# Tuning a nanobody against ribosomal protein bS18c

The surface this nanobody covers is mostly helical, running from positively charged side chains into a hydrophobic patch, with an acidic loop alongside. It belongs to small ribosomal subunit protein bS18c from Nephroselmis olivacea.

Target sequence: MIKFSRRRLAKLANAQIDDRIDYKNVDLLRQFLTEEGKILPRRVTGLTAKQQRGMTRAIKQARIMALLEFIHR

Starting nanobody: QWQLVESGGGLVQAGGSLRLSCTASGFTVSTNDMGWYRQTAGNEREWVAFIFSDGSIYYADSVKGRFTISRDNAKNTVYLQMNSLKPEDTAVYYCATAIWDSRRRRVIMSYWGQGTPVTVSS

Predicted complex (target, then binder):
């Protein structure tokens, strides 16, 4: 089990994260996943409810689009 | 070995309906993220509908309200019910899933069927 730093996740949540929540920002989105690919609960991420919903949607969109990119290769 | 087999395609008049099936072997559909994609000649493949292992469902805007994705865990099969078909829906339809790399938190391999052609005549 990977243990997540509350300090690191809080730093991400405090930055200008709203503009960075996007399905194309894979490196950011990975910070909010367990190693099994589960989306971290809000109590761990420290995001607002609105940010959490946006992050979840972005992660799922990224997964849909990853299959398209894999085909092109 | 993981395999996906699509079926149910064919020729249908505009306004008609078809149900596509995607049967998996070698893995369980309910524990994997599964989706339908389509491709017309000379164009990029586009996503159509997706069902995640947690049960959440997403549709492309062009099919929302007309298409329904579902799964039957007993038959290890994912369906795409296509209603109110339009000539623009003409394509080869593909079912897909992917292997998740938990250590790198990314897709590392995808599995696709051979495709099932759908033609919608005006």
């Amino acid at each position: 089990m990977i243990k997540f730093s509350r300090r690191r996740l809080a730093k991400l949540a405090n930055a200008q994260i709203d503009d960075r929540i996007d399905y194309k920002n894979v490196d950011l989105l990975r910070q909010f996943l367990t190693e099994e690919g589960k989306i971290l609960p809000r109590r761990v991420t420290g995001l607002t409810a609105k940010q959490q919903r946006g992050m979840t949607r972005a992660i799922k969109q990224a997964r849909i689009m990853a299959l398209l990119e894999f085909i092109h290769r | 070995q993981w395999q996906l087999v699509e079926s149910g395609g064919g020729l249908v008049q505009a306004g008609g309906s078809l149900r596509l099936s995607c049967t998996a072997s070698g893995f369980t559909v309910s524990t994997n993220d599964m989706g339908w994609y389509r491709q017309t000649a000379g164009n990029e493949r586009e996503w159509v509908a997706f069902i995640f292992s947690d049960g959440s469902i997403y549709y492309a805007d062009s099919v929302k309200g007309r298409f329904t994705i579902s799964r039957d865990n007993a038959k290890n099969t994912v369906y795409l019910q296509m209603n109110s078909l339009k000539p623009e829906d003409t394509a080869v339809y593909y079912c897909a899933t992917a292997i998740w790399d938990s250590r790198r938190r990314r897709v590392i391999m995808s599995y696709w069927g051979q495709g099932t052609p759908v033609t919608v005549s005006s």

Numbering runs sequentially along each chain, without an antibody scheme, and CDR2 and CDR3 are two of the nanobody's variable loops. All structures and outcomes here are computed predictions about the interface, not measurements. Each candidate is built on the current lead, the best design so far, and compared with it.

Candidate 1. Q: Do Phe52→Met and Ser102→Arg improve the fit to the target? A: No, predicted binding worsens sharply. In the lead, Phe52 in CDR2 rests against target Lys60, Arg63 and Ile64, while Ser102 in CDR3 meets target Glu36. The variant cannot be placed reliably, so its contacts are unknown, and neither substitution can be blamed alone.

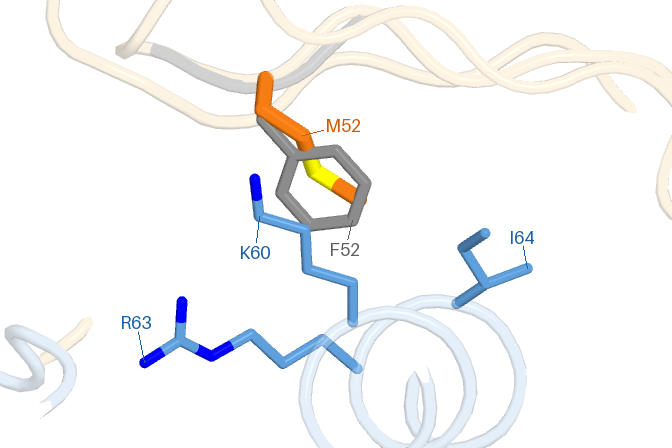
Phe52→Met overlaid on the lead's pose, with the old side chain gray, the new one orange, and target Lys60, Arg63 and Ile64 blue. Only one of the repeated predictions is pictured each time, with dashes for its possible hydrogen bonds; only those that persist from model to model count as bonds in the text.

Candidate 2. Q: In your view, does Trp100→Gln make the binder stick better? A: No, it makes modelled binding worse. Trp100 in CDR3 lies against target Gly37 and Arg63, spanning loop and helix. Glutamine yields no dependable pose, perhaps because a smaller, polar side chain cannot replace that broad ring.

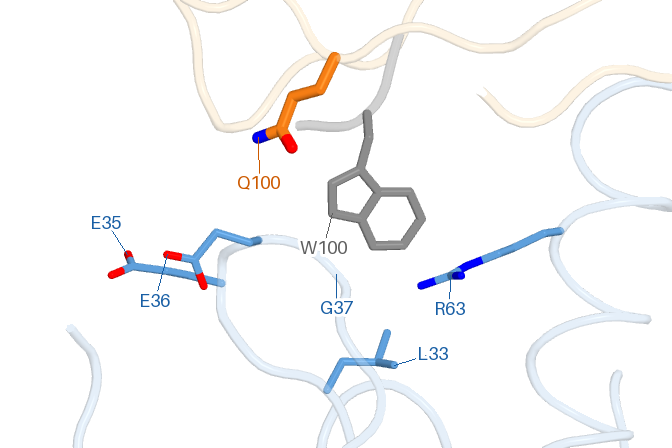
Trp100→Gln overlaid on the lead's pose, near target Glu36, Gly37 and Arg63.

Candidate 3. Q: Is Ser102→Asn an improvement over the current lead? A: No, it is predicted to be on par. Asparagine keeps this CDR3 position's contact with target Glu36 and adds Gly37, with small shifts elsewhere. The target loop seems to accept either small polar residue, and the lead keeps serine.

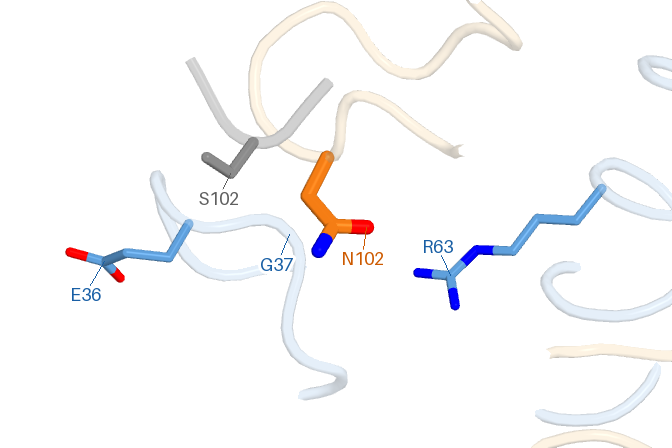
Ser102→Asn near target Glu36, Gly37 and Arg63, with the old binder overlaid on the new pose.

Candidate 4. Q: Do Phe52→Met and Ser110→Ala hurt binding? A: Yes, they are predicted to hurt it. The pair alters the ring covering target Lys60, Arg63 and Ile64 and the CDR3 serine touching target Phe70, leaving no trustworthy pose. Both candidates containing Met52 lose ground, which casts suspicion on it without isolating it.

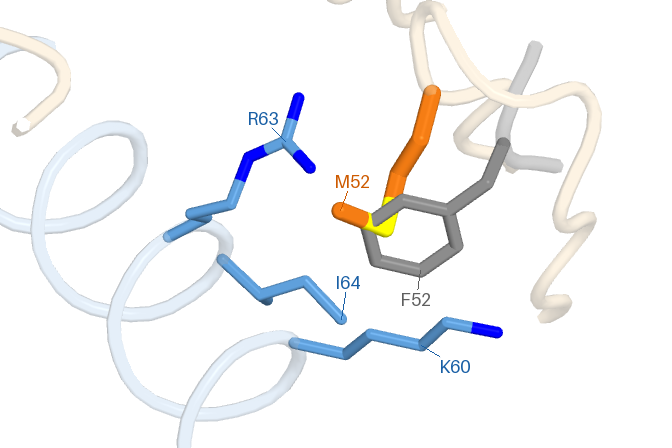
Phe52→Met beside target Lys60, Arg63 and Ile64.

Candidate 5. Q: Should Trp100→Lys be avoided? A: Yes, computed binding drops. Lysine replaces the ring against target Gly37 and Arg63, and the variant's placement is uncertain. Repulsion from Arg63 is conceivable, but neutral glutamine also does worse, so lost aromatic packing is the simpler inference.

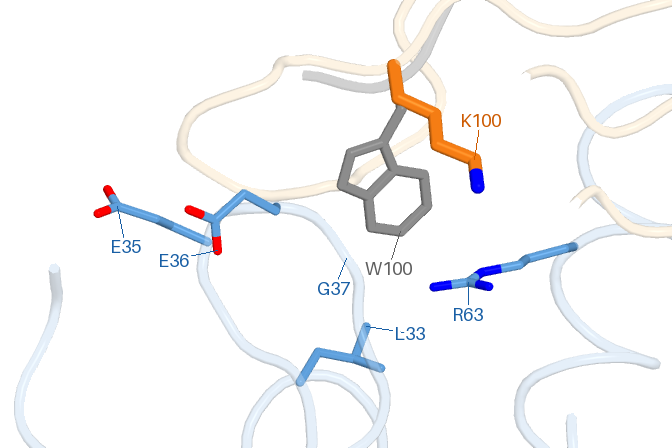
Trp100→Lys overlaid on the lead's pose, near target Glu36, Gly37 and Arg63.

Candidate 6. Q: Up, down or flat: how does Phe50→Ser affect binding? A: Down, in the prediction. Phe50 in CDR2 sits against target Ile64 and Leu67, in the hydrophobic patch. No reliable pose emerges for serine, which is probably too short and polar to cover those greasy side chains.

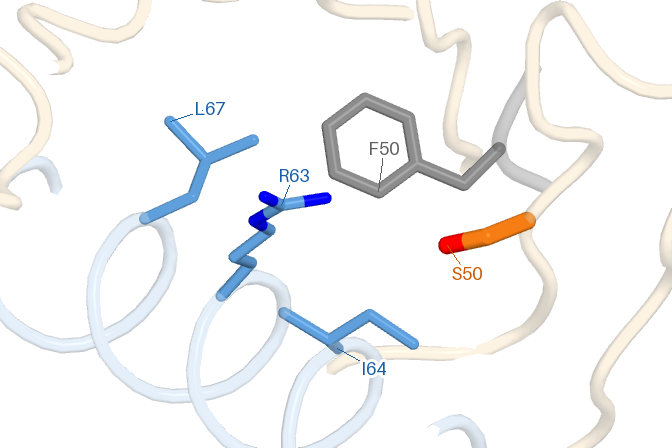
Phe50→Ser beside target Arg63, Ile64 and Leu67.

Candidate 7. Q: Does Arg106→Gln improve complementarity at the interface? A: No, predicted binding is essentially unchanged. Arg106 in CDR3 holds a positive charge near target Arg30, whereas glutamine makes no lasting contact. Binder Ser102 gains a hydrogen bond to the backbone of target Glu36, but neither that nor removing the charge brings a clear benefit. The starting design remains the lead.

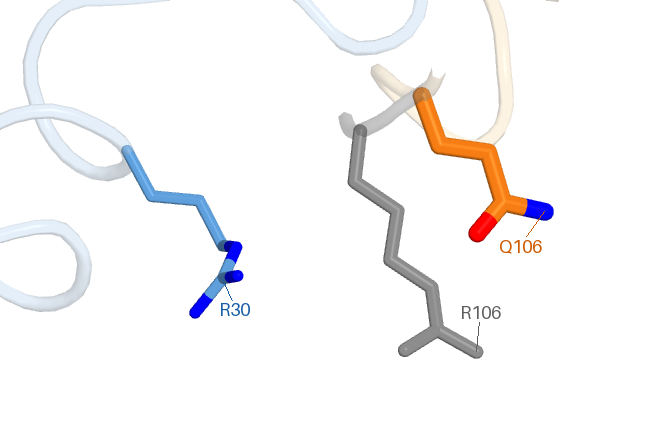
Arg106→Gln near target Arg30.

Candidate 8. Q: Would you expect Arg106→Lys and Ile108→Lys to make the binder stick better? A: Yes, together they improve predicted binding. In CDR3, Lys106 loses arginine's closeness to target Arg30, and position 108 only grazes target Phe70 before and after. Binder Trp100 gains contact with target Ala66 and binder Val107 with target Leu67, while binder Arg105 now approaches Arg30. The same packing gains appear in neutral candidates 3 and 7, so the contacts do not explain this result. Both substitutions are carried forward, with neither singled out for credit.

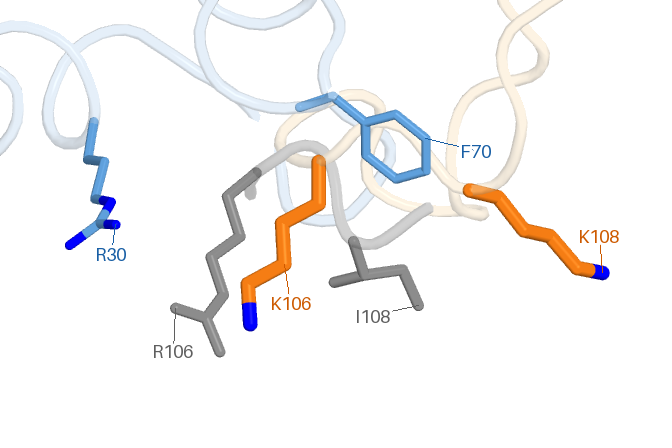
Arg106→Lys and Ile108→Lys with target Arg30 and Phe70.

Candidate 9. Q: Is Val107→Met an improvement over the current lead? A: No, it is a predicted step backward. Both side chains at this CDR3 position touch target Ala66, Leu67 and Phe70, and binder Ala96 even gains contact with Leu67. The contacts leave the loss unexplained, though compact valine may suit this spot better than flexible methionine.

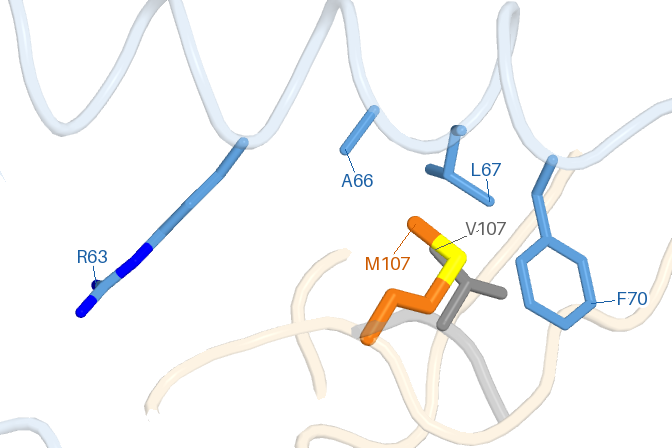
Val107→Met beside target Ala66, Leu67 and Phe70.

Candidate 10. Q: Do Tyr58→Leu and Thr97→Ile hurt binding? A: Yes, modelled binding suffers badly. Tyr58 in CDR2 lies across target Arg57, Lys60 and Ile64, while Thr97 in CDR3 only brushes target Leu67. The variant has no convincing pose. Losing tyrosine's broad face is a plausible cause, but the isoleucine could also disturb CDR3.

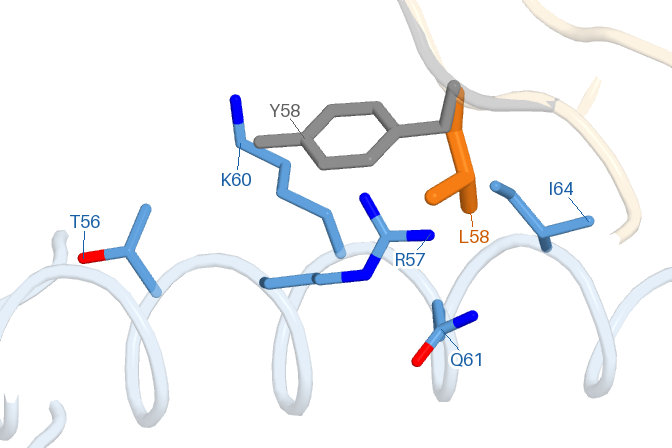
Tyr58→Leu overlaid on the lead's pose, near target Arg57, Lys60 and Ile64.

Candidate 11. Q: Should the pairing of Met109→Lys and Ser110→Ala be avoided? A: Not necessarily; it is predicted to be neutral. In CDR3, position 109 hardly reaches target Phe70 with either side chain, and Ala110 rests on that ring as serine does. The contacts stay alike, and the pair is not carried forward.

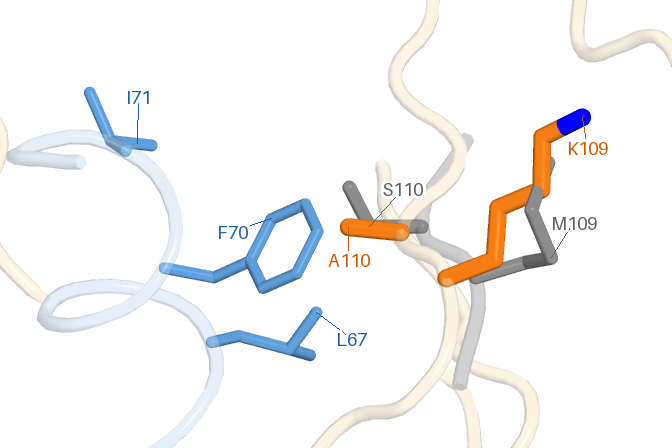
Met109→Lys and Ser110→Ala with target Leu67, Phe70 and Ile71.

Candidate 12. Q: Up, down or flat: what does Ser56→Phe do to binding? A: Down, as modelled. Ser56 in CDR2 hydrogen-bonds to target Lys60, which also forms a salt bridge with binder Asp54. The new pose is uncertain, but phenylalanine has no hydroxyl to offer and may crowd this polar cluster.

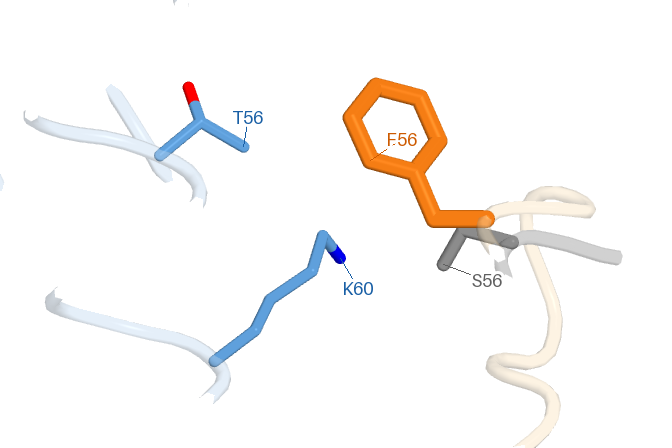
Ser56→Phe near target Thr56 and Lys60.

Candidate 13. Q: Does Phe52→Tyr improve the fit at the interface? A: No, predicted binding worsens. Tyrosine keeps the contacts with target Lys60, Arg63 and Ile64 and adds a hydrogen bond to the Lys60 backbone. Binder Trp47 gains target Gln61, while binder Trp100 loses target Ala66. The cause is unclear, though making room for the hydroxyl may cost more than its bond returns.

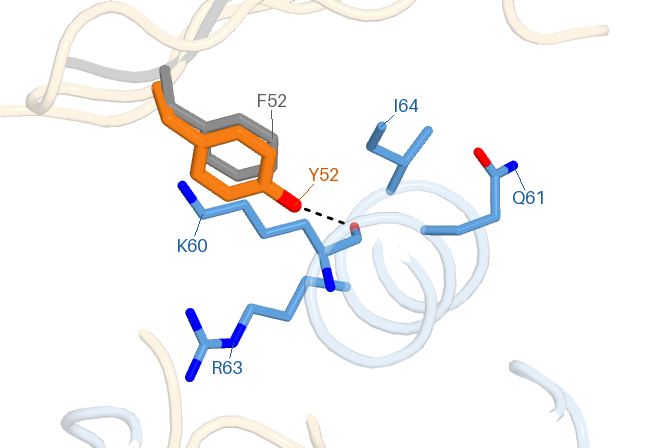
Phe52→Tyr beside target Lys60, Gln61, Arg63 and Ile64.

Candidate 14. Q: In your view, do Phe52→Leu and Arg103→Phe make the binder stick better? A: No, they make computed binding worse. Leucine replaces the flat ring on target Lys60, Arg63 and Ile64. Phenylalanine removes a CDR3 charge that skims target Glu35, Glu36 and Gly37. Either could matter, and there is no reliable pose to consult.

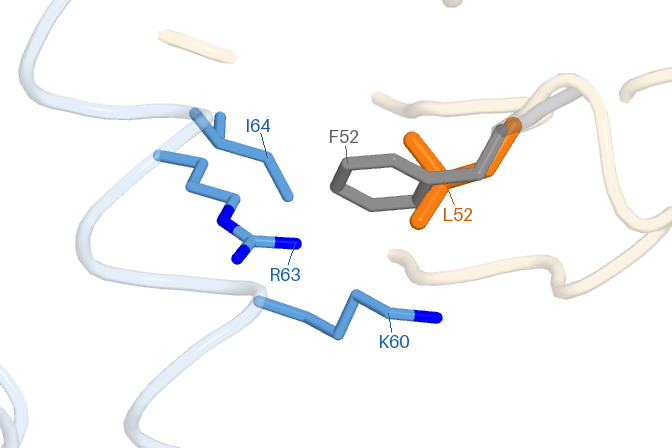
Phe52→Leu overlaid on the lead's pose, near target Lys60, Arg63 and Ile64.

Candidate 15. Q: Is Phe52→Thr an improvement over the current lead? A: No, it is a large step backward in predicted binding. The variant cannot be positioned with confidence. Threonine probably lacks the reach to cover target Ile64 and the hydrocarbon stems of Lys60 and Arg63 as phenylalanine can.

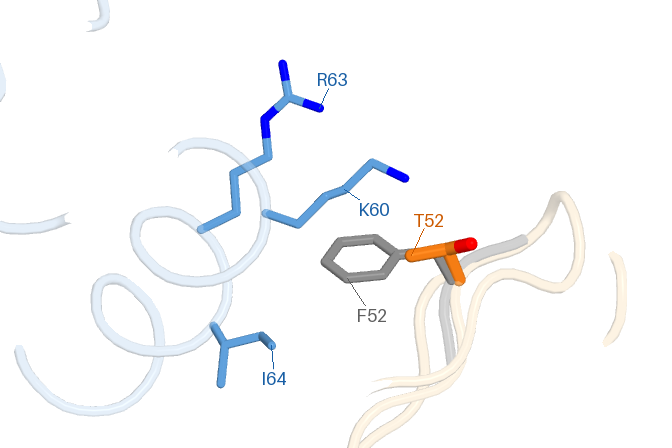
Phe52→Thr overlaid on the lead's pose, near target Lys60, Arg63 and Ile64.

Candidate 16. Q: Does Phe52→Trp hurt binding? A: Yes, it is predicted to hurt severely. The larger ring gives no dependable arrangement against target Lys60, Arg63 and Ile64. Since tyrosine and threonine also lose, this site appears to need phenylalanine's particular size and shape, beyond just an aromatic ring.

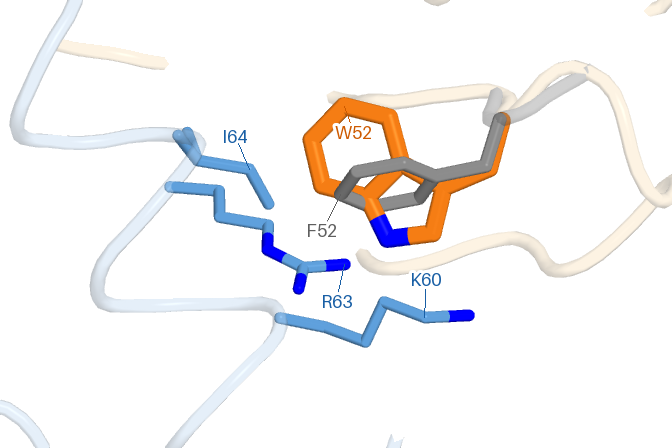
Phe52→Trp overlaid on the lead's pose, near target Lys60, Arg63 and Ile64.

Candidate 17. Q: Should Ser110→Trp be avoided? A: Yes, expected binding drops steeply. Little Ser110 already touches target Phe70, so there is probably no room for a double ring. With no credible pose for the variant, that crowding remains an inference.

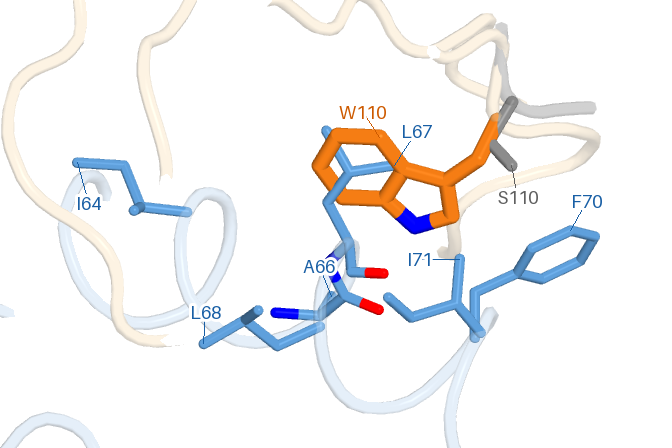
Ser110→Trp overlaid on the lead's pose, near target Leu67, Phe70 and Ile71.

Candidate 18. Q: Up, down or flat: how does Ser110→Ala affect binding? A: Up, in the prediction, and it joins the lead. Alanine keeps the contact with target Phe70 while shedding a hydroxyl, which may suit that nonpolar ring. The binder's framework contacts also shift: Tyr37 gains target Ile71, and Gln39 and Arg45 reach target His72. Meanwhile binder Glu44, Arg45 and Tyr58 lose target His72, Ile71 and Ile64, respectively. Alanine's benefit alone suggests that its partner substitutions mask it in candidates 4 and 11.

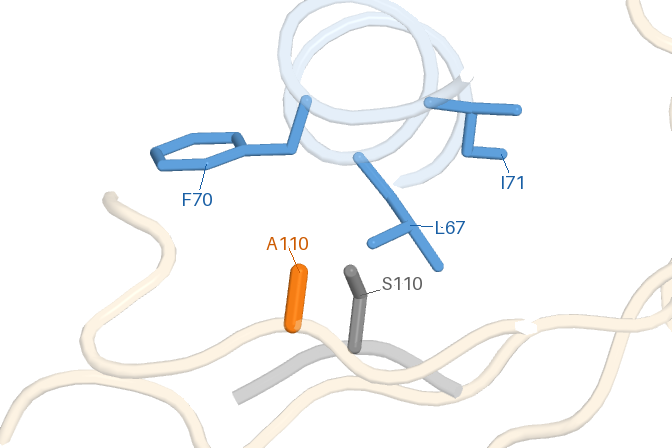
Ser110→Ala beside target Leu67, Phe70 and Ile71.

Candidate 19. Q: Does Arg105→Leu improve complementarity with the target? A: Yes, predicted binding improves, and the substitution is kept. Arg105 in CDR3 touches target Arg30 and Leu33, putting two positive charges close together. Leucine keeps both contacts and adds target Val26 and Leu29, suggesting that this patch prefers a hydrophobic partner. Binder Arg103 also gains a backbone hydrogen bond to target Arg63 and meets Arg30 despite their like charges, while binder Tyr58 loses target Arg57.

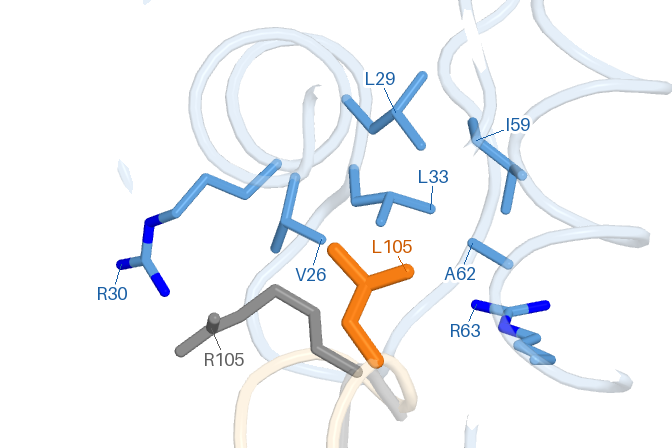
Arg105→Leu among target Val26, Leu29, Arg30 and Leu33.

The best design overall is candidate 19, carrying Arg105→Leu, Arg106→Lys, Ile108→Lys and Ser110→Ala. Its predicted binding is far better than the starting design's, although confidence in the modelled interface is only moderate.

Final nanobody: QWQLVESGGGLVQAGGSLRLSCTASGFTVSTNDMGWYRQTAGNEREWVAFIFSDGSIYYADSVKGRFTISRDNAKNTVYLQMNSLKPEDTAVYYCATAIWDSRRLKVKMAYWGQGTPVTVSS

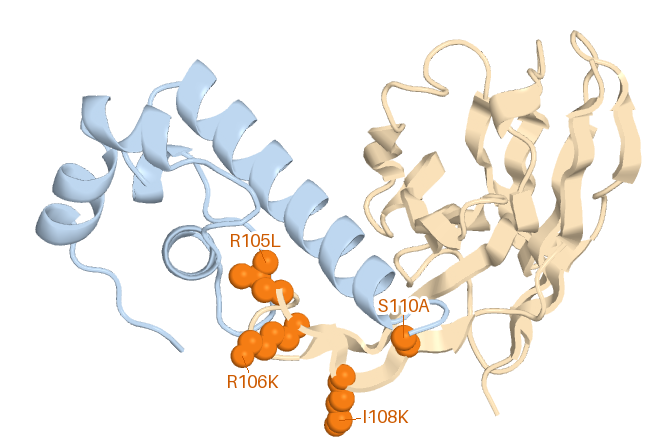
The final complex, with the target pale blue, the binder pale orange and the side chains that differ from the start as orange spheres.

So what does this target want from a binder? The predictions favor aromatic cover over the target helix from Lys60 to Leu67, supplied by binder Phe50, Phe52 and Trp100. Tyr58 probably belongs with them, though it is only changed as part of a pair. Binder position 52 looks especially selective, with both smaller and larger replacements faring worse. Beside these rings, the models favor polar partners for target Lys60: binder Ser56 and the untested Asp54.

In CDR3, the predictions favor nonpolar side chains of fitting size: Leu105 against target Val26, Leu29 and Leu33, Val107 against target Ala66, Leu67 and Phe70, and Ala110 against target Phe70. Binder Lys106 and Lys108 are favored as a pair for unclear reasons, and position 102 accepts serine or asparagine. The predictions argue against stripping away the central rings, enlarging Phe52, lengthening Val107 or putting bulky aromatics at binder positions 56 and 110.